Biochemist: The target is the core-binding (CB) domain-containing protein from Actinocatenispora sera: MFRDYAEQWMRGQTFDESTRESVEYRVRKHLYPMLGDRPLSKINPGLIRDWDRSLYDVLSASTRSVVFAHLRAILGAAVDDEKIVKNPCTARSVRQPRH

The starting antibody Fv, numbered sequentially along each chain: VH: QVQLPESGPRLVKPSETLSLTCSVSGESVTRSRFERTWIRQHPGKGLEWIGNILNTSLIDYSPSLKTRLTISIDTSKNQFYLRLNSATAADTAVYYCARLLLFPLPGLLNDDDMDVWGQGTTVTVSS VL: DIVMTQSPLSLPVTPGEPASISCRSSQSLLGPDDVTYLDWYLQKPGQSPQLLIYLVSYRASGVPDRFSGSGSGTYFTLKISRVEAEDVGVYYCMQSVKFPYTFGQGTKVEIK

This is the structural model for those sequences.
Amino acid sequence: MFRDYAEQWMRGQTFDESTRESVEYRVRKHLYPMLGDRPLSKINPGLIRDWDRSLYDVLSASTRSVVFAHLRAILGAAVDDEKIVKNPCTARSVRQPRH
Amino acid sequence: QVQLPESGPRLVKPSETLSLTCSVSGESVTRSRFERTWIRQHPGKGLEWIGNILNTSLIDYSPSLKTRLTISIDTSKNQFYLRLNSATAADTAVYYCARLLLFPLPGLLNDDDMDVWGQGTTVTVSS
Amino acid sequence: DIVMTQSPLSLPVTPGEPASISCRSSQSLLGPDDVTYLDWYLQKPGQSPQLLIYLVSYRASGVPDRFSGSGSGTYFTLKISRVEAEDVGVYYCMQSVKFPYTFGQGTKVEIK
């Protein structure tokens, strides 16, 4: 499940305490509600677009950009760990939010 | 429909362990959208958050209870638990289990995505 | 710990009249995601608490539009535009921005 990998990924990072708290907060609050129960292999570009759309009216573009960057980093690590073949965040149909 | 009945002994002797079970039905207890939460209400008083567990391992305790408190989950039984050691009369309260929504998505919420509280169980700590 | 302070603690009302409850926090409820984590619960007599308002101003599913929430930073208000007999109970504000999660003392709304 995405949440299990994301928790492992966060434990393995060398964040300072305030950064760790902020990253954990954003990941748990904003990635887990829609993505947390999904197998890594089922997180496709379509699901990422749906997830991004669900946050559009609730979070600022700046905050969405940061949360998206967390998702991309976690799934990038999943590629490096051979849990998935390709990072779906890099798909042409997926655009990182900008201000 | 999601339900969260609490169960356990209603009378606990001083110095003994207060133990409660929350039985989750209608969903998986590990559903990532929700913090599995214990809250209590002392007689004639307001609500006090005790602690929660997210997934199977992310546990947060009220600092005032932390040294006596254990919250745990059994995914095979679809249950989560409260243990409060060294009970005193000050622990007499109605105990609620709940699922608290980690982050609501306005415009996408429905009845299946809301906070749900158990009916509550009264625990009395007395000789 | 973030201290949540409600006013008034007791609110006798006449049906059909407006009611207003305030909640103050000892520090900002703004999270690192720029979202304000302030919720309102109602505990009707003999019942468990139920969510009314989340994230300051959003009504939970099934909550009538006579309930509205507002505020920012450290000061928040719940308003009932026309109190009905079914609205009696104890109203709580709660913050979920920082552990431990904390509630206000409660405001008992009752028919006079």

Structural biologist: Every structure and every effect on binding here comes from computation, not experiment.

Biochemist: How do heavy L58V, heavy F103A and light Y101W alter predicted recognition of the target?

Structural biologist: Recognition worsens sharply, so the starting design remains the incumbent. Heavy L58 packs against target E7 and R28, and heavy F103 against target H30 and V58, while light Y101 only grazes target K29. Shortening both heavy side chains plausibly removes useful packing, but the variant has no reliable placement to inspect.

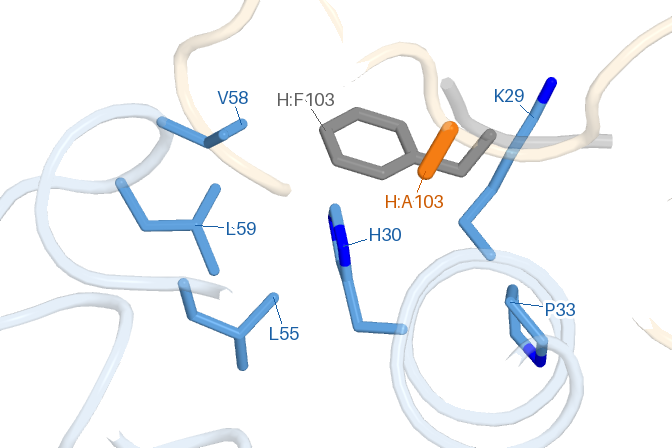
Heavy F103A near target H30, L55 and V58, with the old side chain gray, the new one orange and target residues blue. Only one of the repeated predictions is pictured each time, with dashes for its possible hydrogen bonds; the discussion ignores those that don't recur across predictions.

Biochemist: What is your verdict on heavy L102Y, heavy F103L and light V97A: help, hindrance or neither?

Structural biologist: A large predicted hindrance, and the binding position becomes uncertain. In the incumbent, the backbone of heavy L102 hydrogen-bonds to target K29, and light V97 brushes target Y25. A bulky tyrosine might disturb that bond, and leucine lacks the flat face of heavy F103.

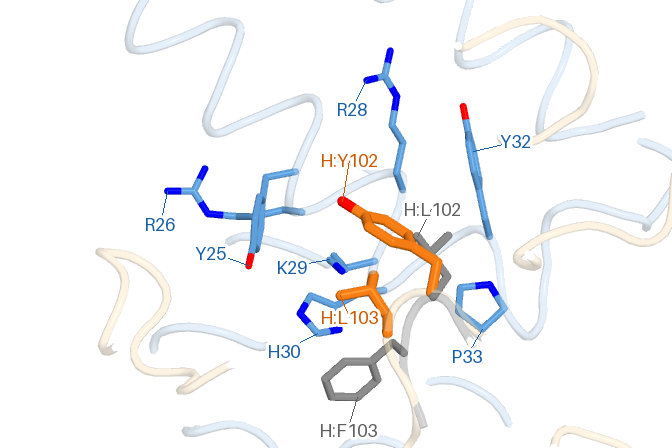
Heavy F103L and L102Y, overlaid on the earlier pose, near target K29, H30 and P33.

Biochemist: Would the binder bind better or worse after heavy F103Y and light S96E?

Structural biologist: Far worse, by prediction, with no dependable pose. Tyrosine adds a hydroxyl to the ring lying against target H30 and V58, and glutamate brings charge where light S96 skims target Y25 and K29. Either polar group could be costly to bury.

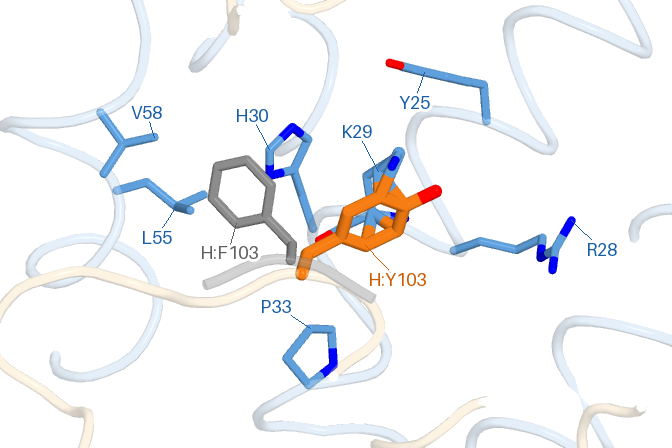
Heavy F103Y near target H30, L55 and V58.

Biochemist: Are heavy L102V, light P32G and light D33E favourable for binding?

Structural biologist: No, they are computed to be strongly unfavourable, and the placement is unresolved. Light P32 and D33 in CDR-L1 both rest on target Y25, and the aspartate hydrogen-bonds to target H30 and, through backbone, T63. Glycine may loosen the loop and glutamate may overreach. Heavy V102's part is unclear.

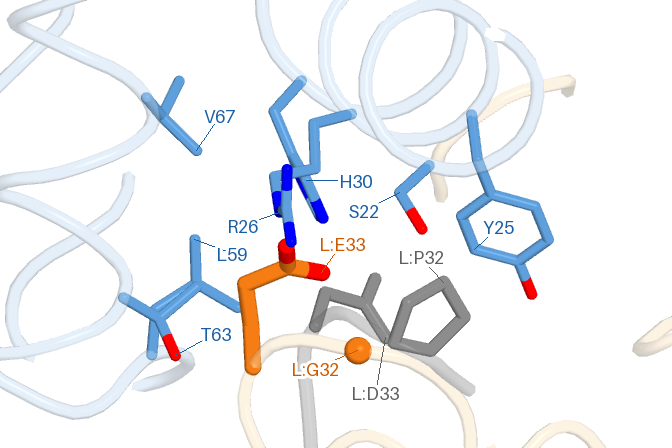
Light D33E and P32G, overlaid on the earlier pose, near target Y25, H30 and T63.

Biochemist: What do heavy L102W and light D33T do to recognition?

Structural biologist: Predicted recognition falls steeply, leaving no trustworthy arrangement. Tryptophan may crowd the backbone bond to target K29, while threonine removes the carboxylate available to target H30.

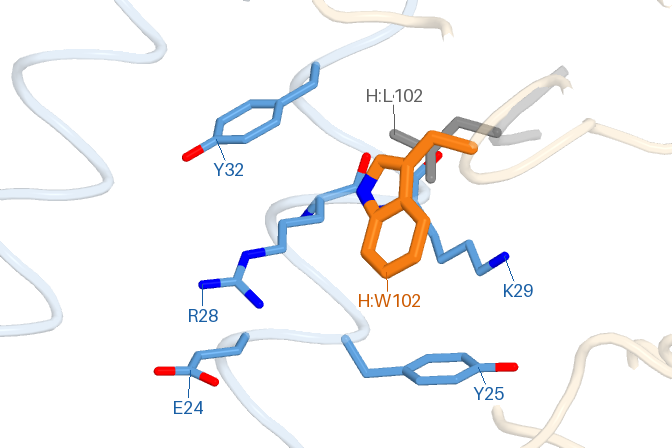
Heavy L102W, overlaid on the earlier pose, near target Y25, R28 and K29.

Biochemist: Do heavy R31S and heavy P106L help or hinder?

Structural biologist: They help in the prediction, and this becomes the incumbent. Heavy 31 grazes target D37 before and after, and heavy 106 keeps packing on target V58. Nearby, heavy L105 gains contact with target P33 and M34, although heavy L54 leaves target R28. Replacing the rigid proline may let CDR-H3 settle onto that hydrophobic patch, but neither change is seen alone.

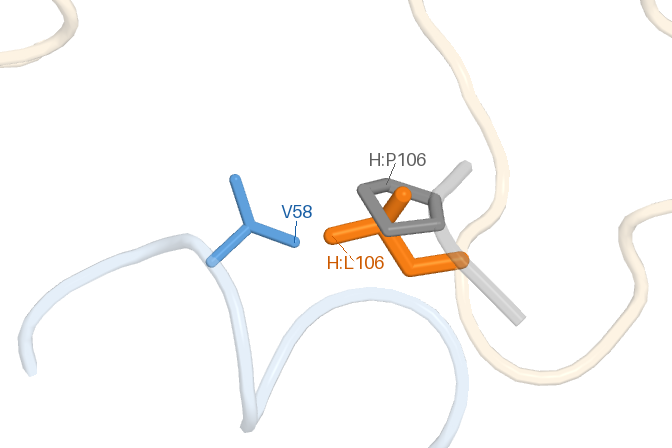
Heavy P106L beside target V58.

Biochemist: Would the binder hold the target more or less tightly with heavy N55D and heavy D60N?

Structural biologist: Neither, it is expected to be similar, so the incumbent stays. Heavy 55 keeps its packing on target R3 and adds a salt bridge, but sits near the like charge of target D4, which may cancel the gain. Heavy 60 makes no lasting contact either way. Heavy L102 picks up target P33, while heavy L58 loses target R28.

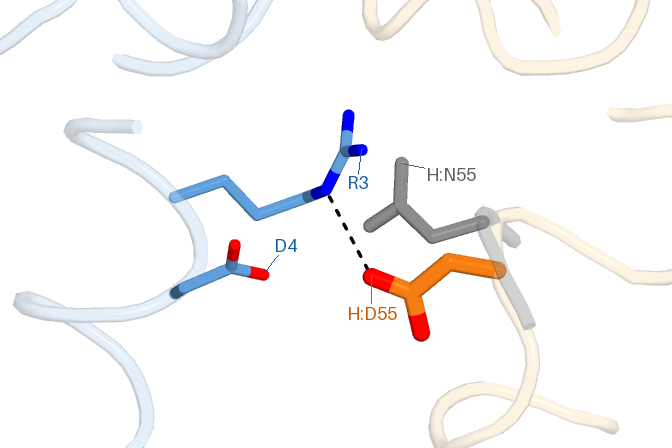
Heavy N55D beside target R3 and D4.

Biochemist: Is the combination of heavy L102V, F103M and L108G favourable?

Structural biologist: No, it is predicted to be unfavourable. Heavy V102 packs on target K29 and P33, but without the backbone bond. Methionine keeps target H30 and V58 yet misses L55, which heavy F103 reaches in the incumbent. Glycine gives up target M34, and heavy L106 slips off target V58. Thinner hydrophobic packing probably explains the decline.

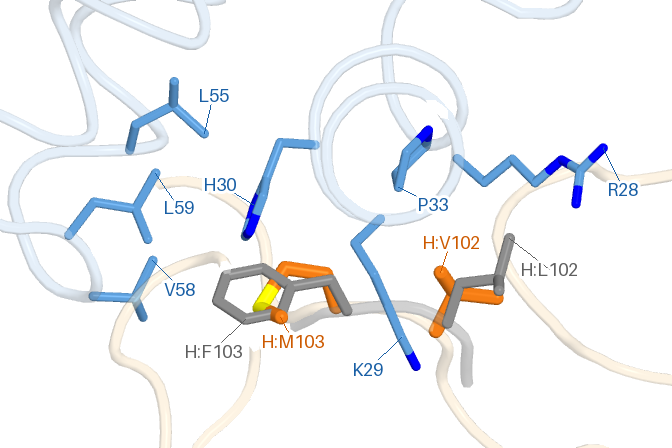
Heavy F103M and L102V near target K29, H30, P33, L55 and V58.

Biochemist: How does recognition respond to heavy T30Q, light D34L and light V97W?

Structural biologist: It is modelled as much poorer, with no convincing pose. Heavy T30 only skirts target R3 and D37, as light D34 does target S60 and T63. Light V97 has a backbone hydrogen bond to target Y25 in the incumbent, which a large indole might displace.

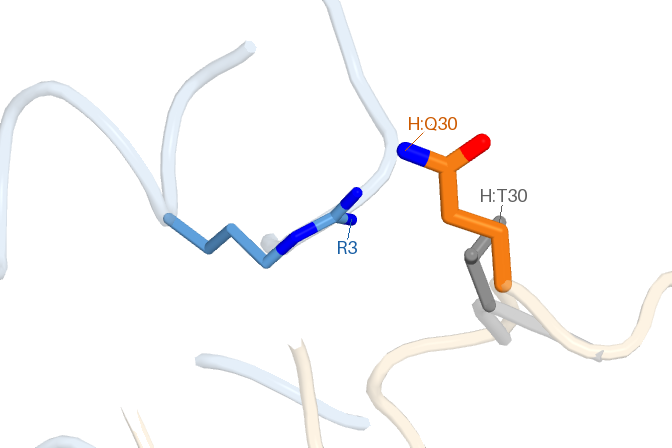
Heavy T30Q, overlaid on the earlier pose, near target R3.

Biochemist: Your verdict on light D33G, D34L and Y101D?

Structural biologist: A major predicted hindrance, and the fit cannot be located confidently. Glycine leaves no side chain to pack on target Y25 or bond to target H30. That seems a likely cost, although light 34 and 101, both marginal contacts, also change character completely.

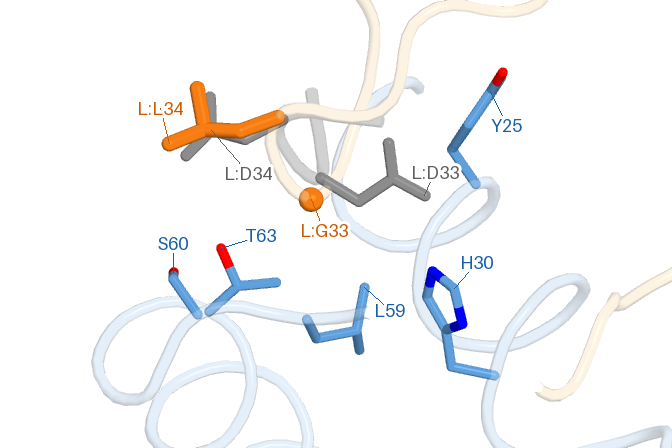
Light D33G and D34L, overlaid on the earlier pose, near target Y25, H30 and T63.

Biochemist: Would the binder bind better or worse after heavy N55G, L102V and D115N?

Structural biologist: Better, according to the prediction, and all three pass into the new incumbent. Heavy V102 packs on target K29 and P33, this time retaining the backbone bond to K29. Heavy G55 mostly withdraws from target R3, and heavy 115 stays out of contact. The valine may contribute, though its earlier appearances show it cannot offset every accompanying change.

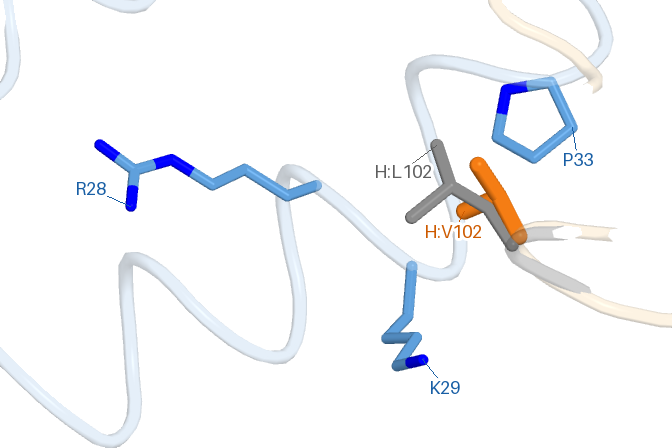
Heavy L102V near target R28, K29 and P33.

Biochemist: Could you say whether heavy L58N, heavy F103Q and light D33Q are favourable?

Structural biologist: They are very unfavourable in the model, which finds no secure placement. Polar amides replace the leucine against target E7 and the ring against target H30 and V58, probably weakening packing. Glutamine at light 33 can still form hydrogen bonds, but is longer and uncharged.

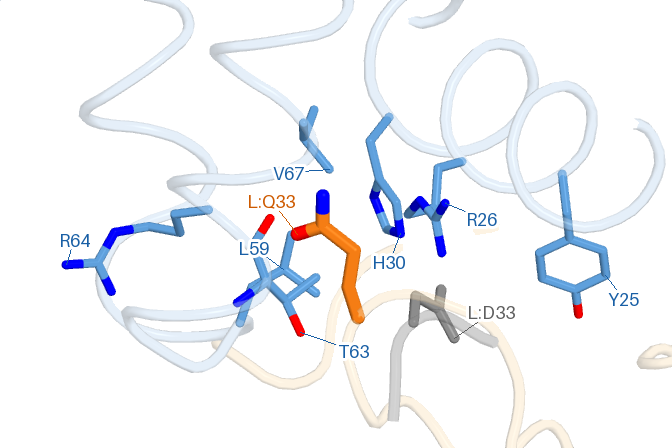
Light D33Q, overlaid on the earlier pose, near target Y25, H30 and T63.

Biochemist: How is recognition affected by heavy S32W, heavy G107L and light V35E?

Structural biologist: Predicted recognition deteriorates badly, and the pose is uncertain. Heavy S32 in CDR-H1 nestles against target Y32 and G36 and hydrogen-bonds to target R3 and D37, a fit tryptophan is unlikely to copy. The other changes add bulk near target S54 and charge near the hydrophobic target V58 and L59.

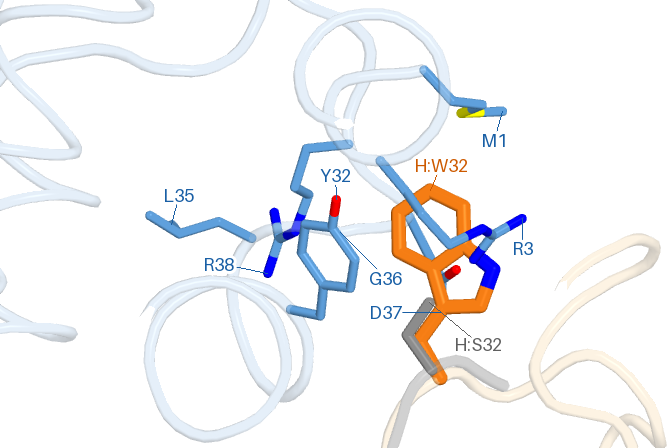
Heavy S32W, overlaid on the earlier pose, near target R3, Y32, G36 and D37.

Biochemist: Are heavy T56I, heavy L58F and light P32N a help or a hindrance?

Structural biologist: A severe predicted hindrance. Heavy F58 adds target R28 to its packing on E7, and heavy 56 loses only a glancing touch on target R3. However, light N32 keeps just target Y25, losing the proline's packing on target S22 and backbone bond to R26. Light Y37 and V97 lose their hold on target Y25 too, suggesting that the proline helps position the light chain.

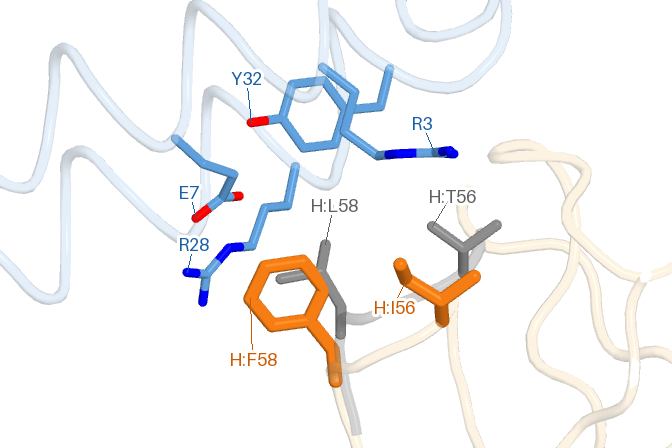
Heavy L58F and T56I near target R3, E7 and R28.

Biochemist: Better or worse after heavy S31K, heavy L58M and light D33Y?

Structural biologist: Much worse, apparently, with no credible modelled pose. Heavy 31 is peripheral, near target D37, and methionine might still reach target E7. I suspect the large tyrosine replacing a short acid beside target Y25 and H30, but the effects cannot be separated.

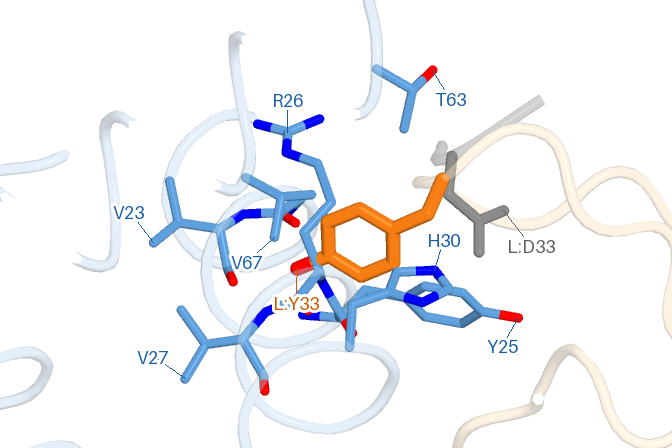
Light D33Y, overlaid on the earlier pose, near target Y25, H30 and T63.

Biochemist: Is a step with heavy S31Y, heavy G55Y and light D34Y favourable?

Structural biologist: No, the prediction is unfavourable. Heavy Y55 gains packing on target R3 and Y32, but heavy L58 loses target E7, perhaps nudged aside within CDR-H2. Heavy 31 and light 34 still merely brush target D37 and T63 respectively, so their rings add little contact.

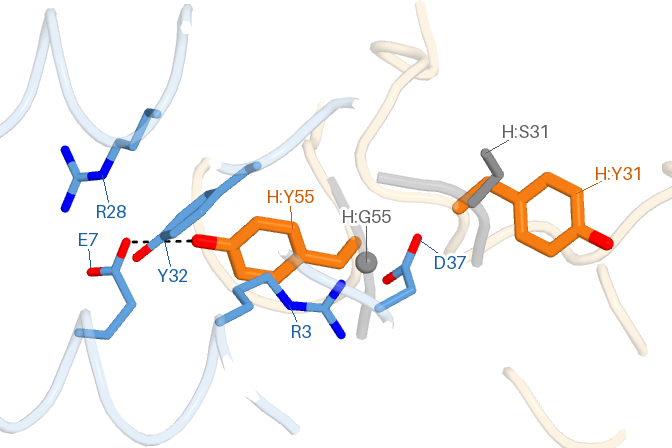
Heavy G55Y and S31Y near target R3, E7, Y32 and D37.

Biochemist: How do heavy L101M, light Y58R and light V97T alter recognition?

Structural biologist: Predicted recognition improves, making this the incumbent. Light T97, similar in shape to valine, preserves the backbone bond to target Y25, and light D34 gains a hydrogen bond to target T63. Light R58 now just reaches target D57 and V58, possibly with some attraction to the acid. Heavy 101 remains out of contact. These modest shifts single out no one change.

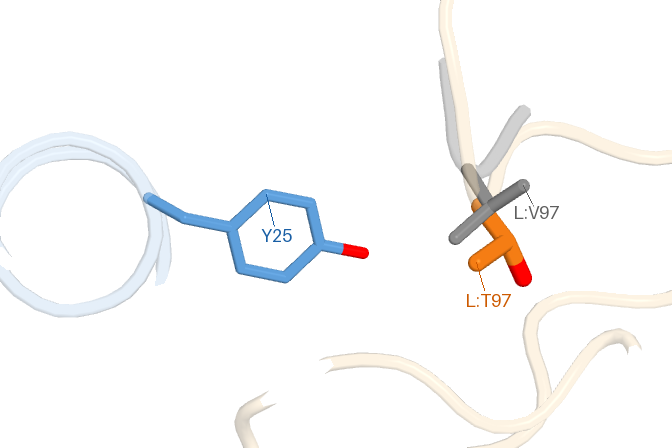
Light V97T beside target Y25.

Biochemist: And your verdict on heavy T56R, F103M and N110S?

Structural biologist: A predicted hindrance. Heavy 56 and 110 have no stable target contact before or after. Heavy M103 again keeps target H30 and V58 but loses L55, suggesting that phenylalanine fills this site more fully.

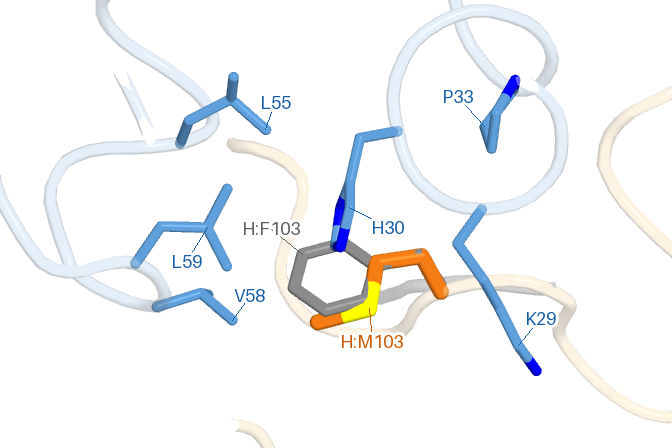
Heavy F103M near target H30, L55 and V58.

Biochemist: Which design comes out best overall?

Structural biologist: The one carrying heavy R31S, N55G, L101M, L102V, P106L and D115N, with light Y58R and V97T. It is predicted to bind far better than the start, through a confidently modelled interface.

Its sequence is: VH: QVQLPESGPRLVKPSETLSLTCSVSGESVTSSRFERTWIRQHPGKGLEWIGNILGTSLIDYSPSLKTRLTISIDTSKNQFYLRLNSATAADTAVYYCARLMVFPLLGLLNDDDMNVWGQGTTVTVSS VL: DIVMTQSPLSLPVTPGEPASISCRSSQSLLGPDDVTYLDWYLQKPGQSPQLLIYLVSRRASGVPDRFSGSGSGTYFTLKISRVEAEDVGVYYCMQSTKFPYTFGQGTKVEIK

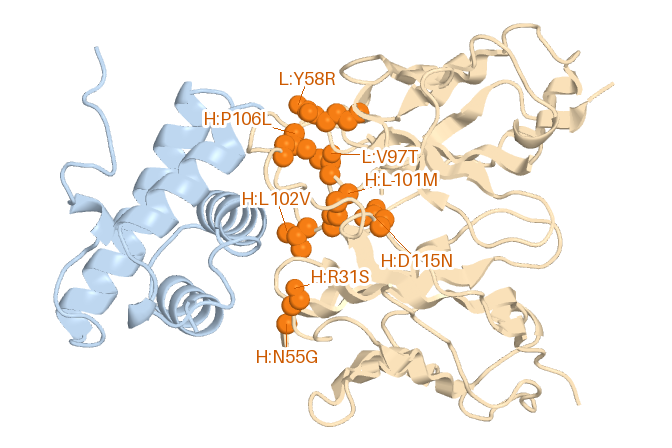
The final complex, with the target pale blue, the binder pale orange and side chains that differ from the start as orange spheres.

Biochemist: What does this target want from a binder?

Structural biologist: The predictions favour a hydrophobic CDR-H3 flanked by compact polar contacts. That means phenylalanine at heavy 103 against target H30, L55 and V58, and leucines at heavy 105, 106 and 108 covering target P33, M34 and V58. Valine suits heavy 102, packing on target K29 and P33 with the backbone bond to K29 intact.

On one side, they favour a small hydrogen-bonding serine at heavy 32 for target R3 and D37, with heavy R33 against target P33 and leucine at heavy 58 against target E7 and R28. On the other, light P32, D33, Y37 and T97 gather around target Y25, while the short acids at light 33 and 34 bond to target H30 and T63.

They discourage replacing heavy F103, light P32 or light D33, trimming the CDR-H3 leucines, and putting large aromatics at heavy 32, heavy 102 or light 97. Every step combines changes, so these preferences are inferences, best supported at heavy 103 and light 33, where varied replacements all accompany poorer predicted binding.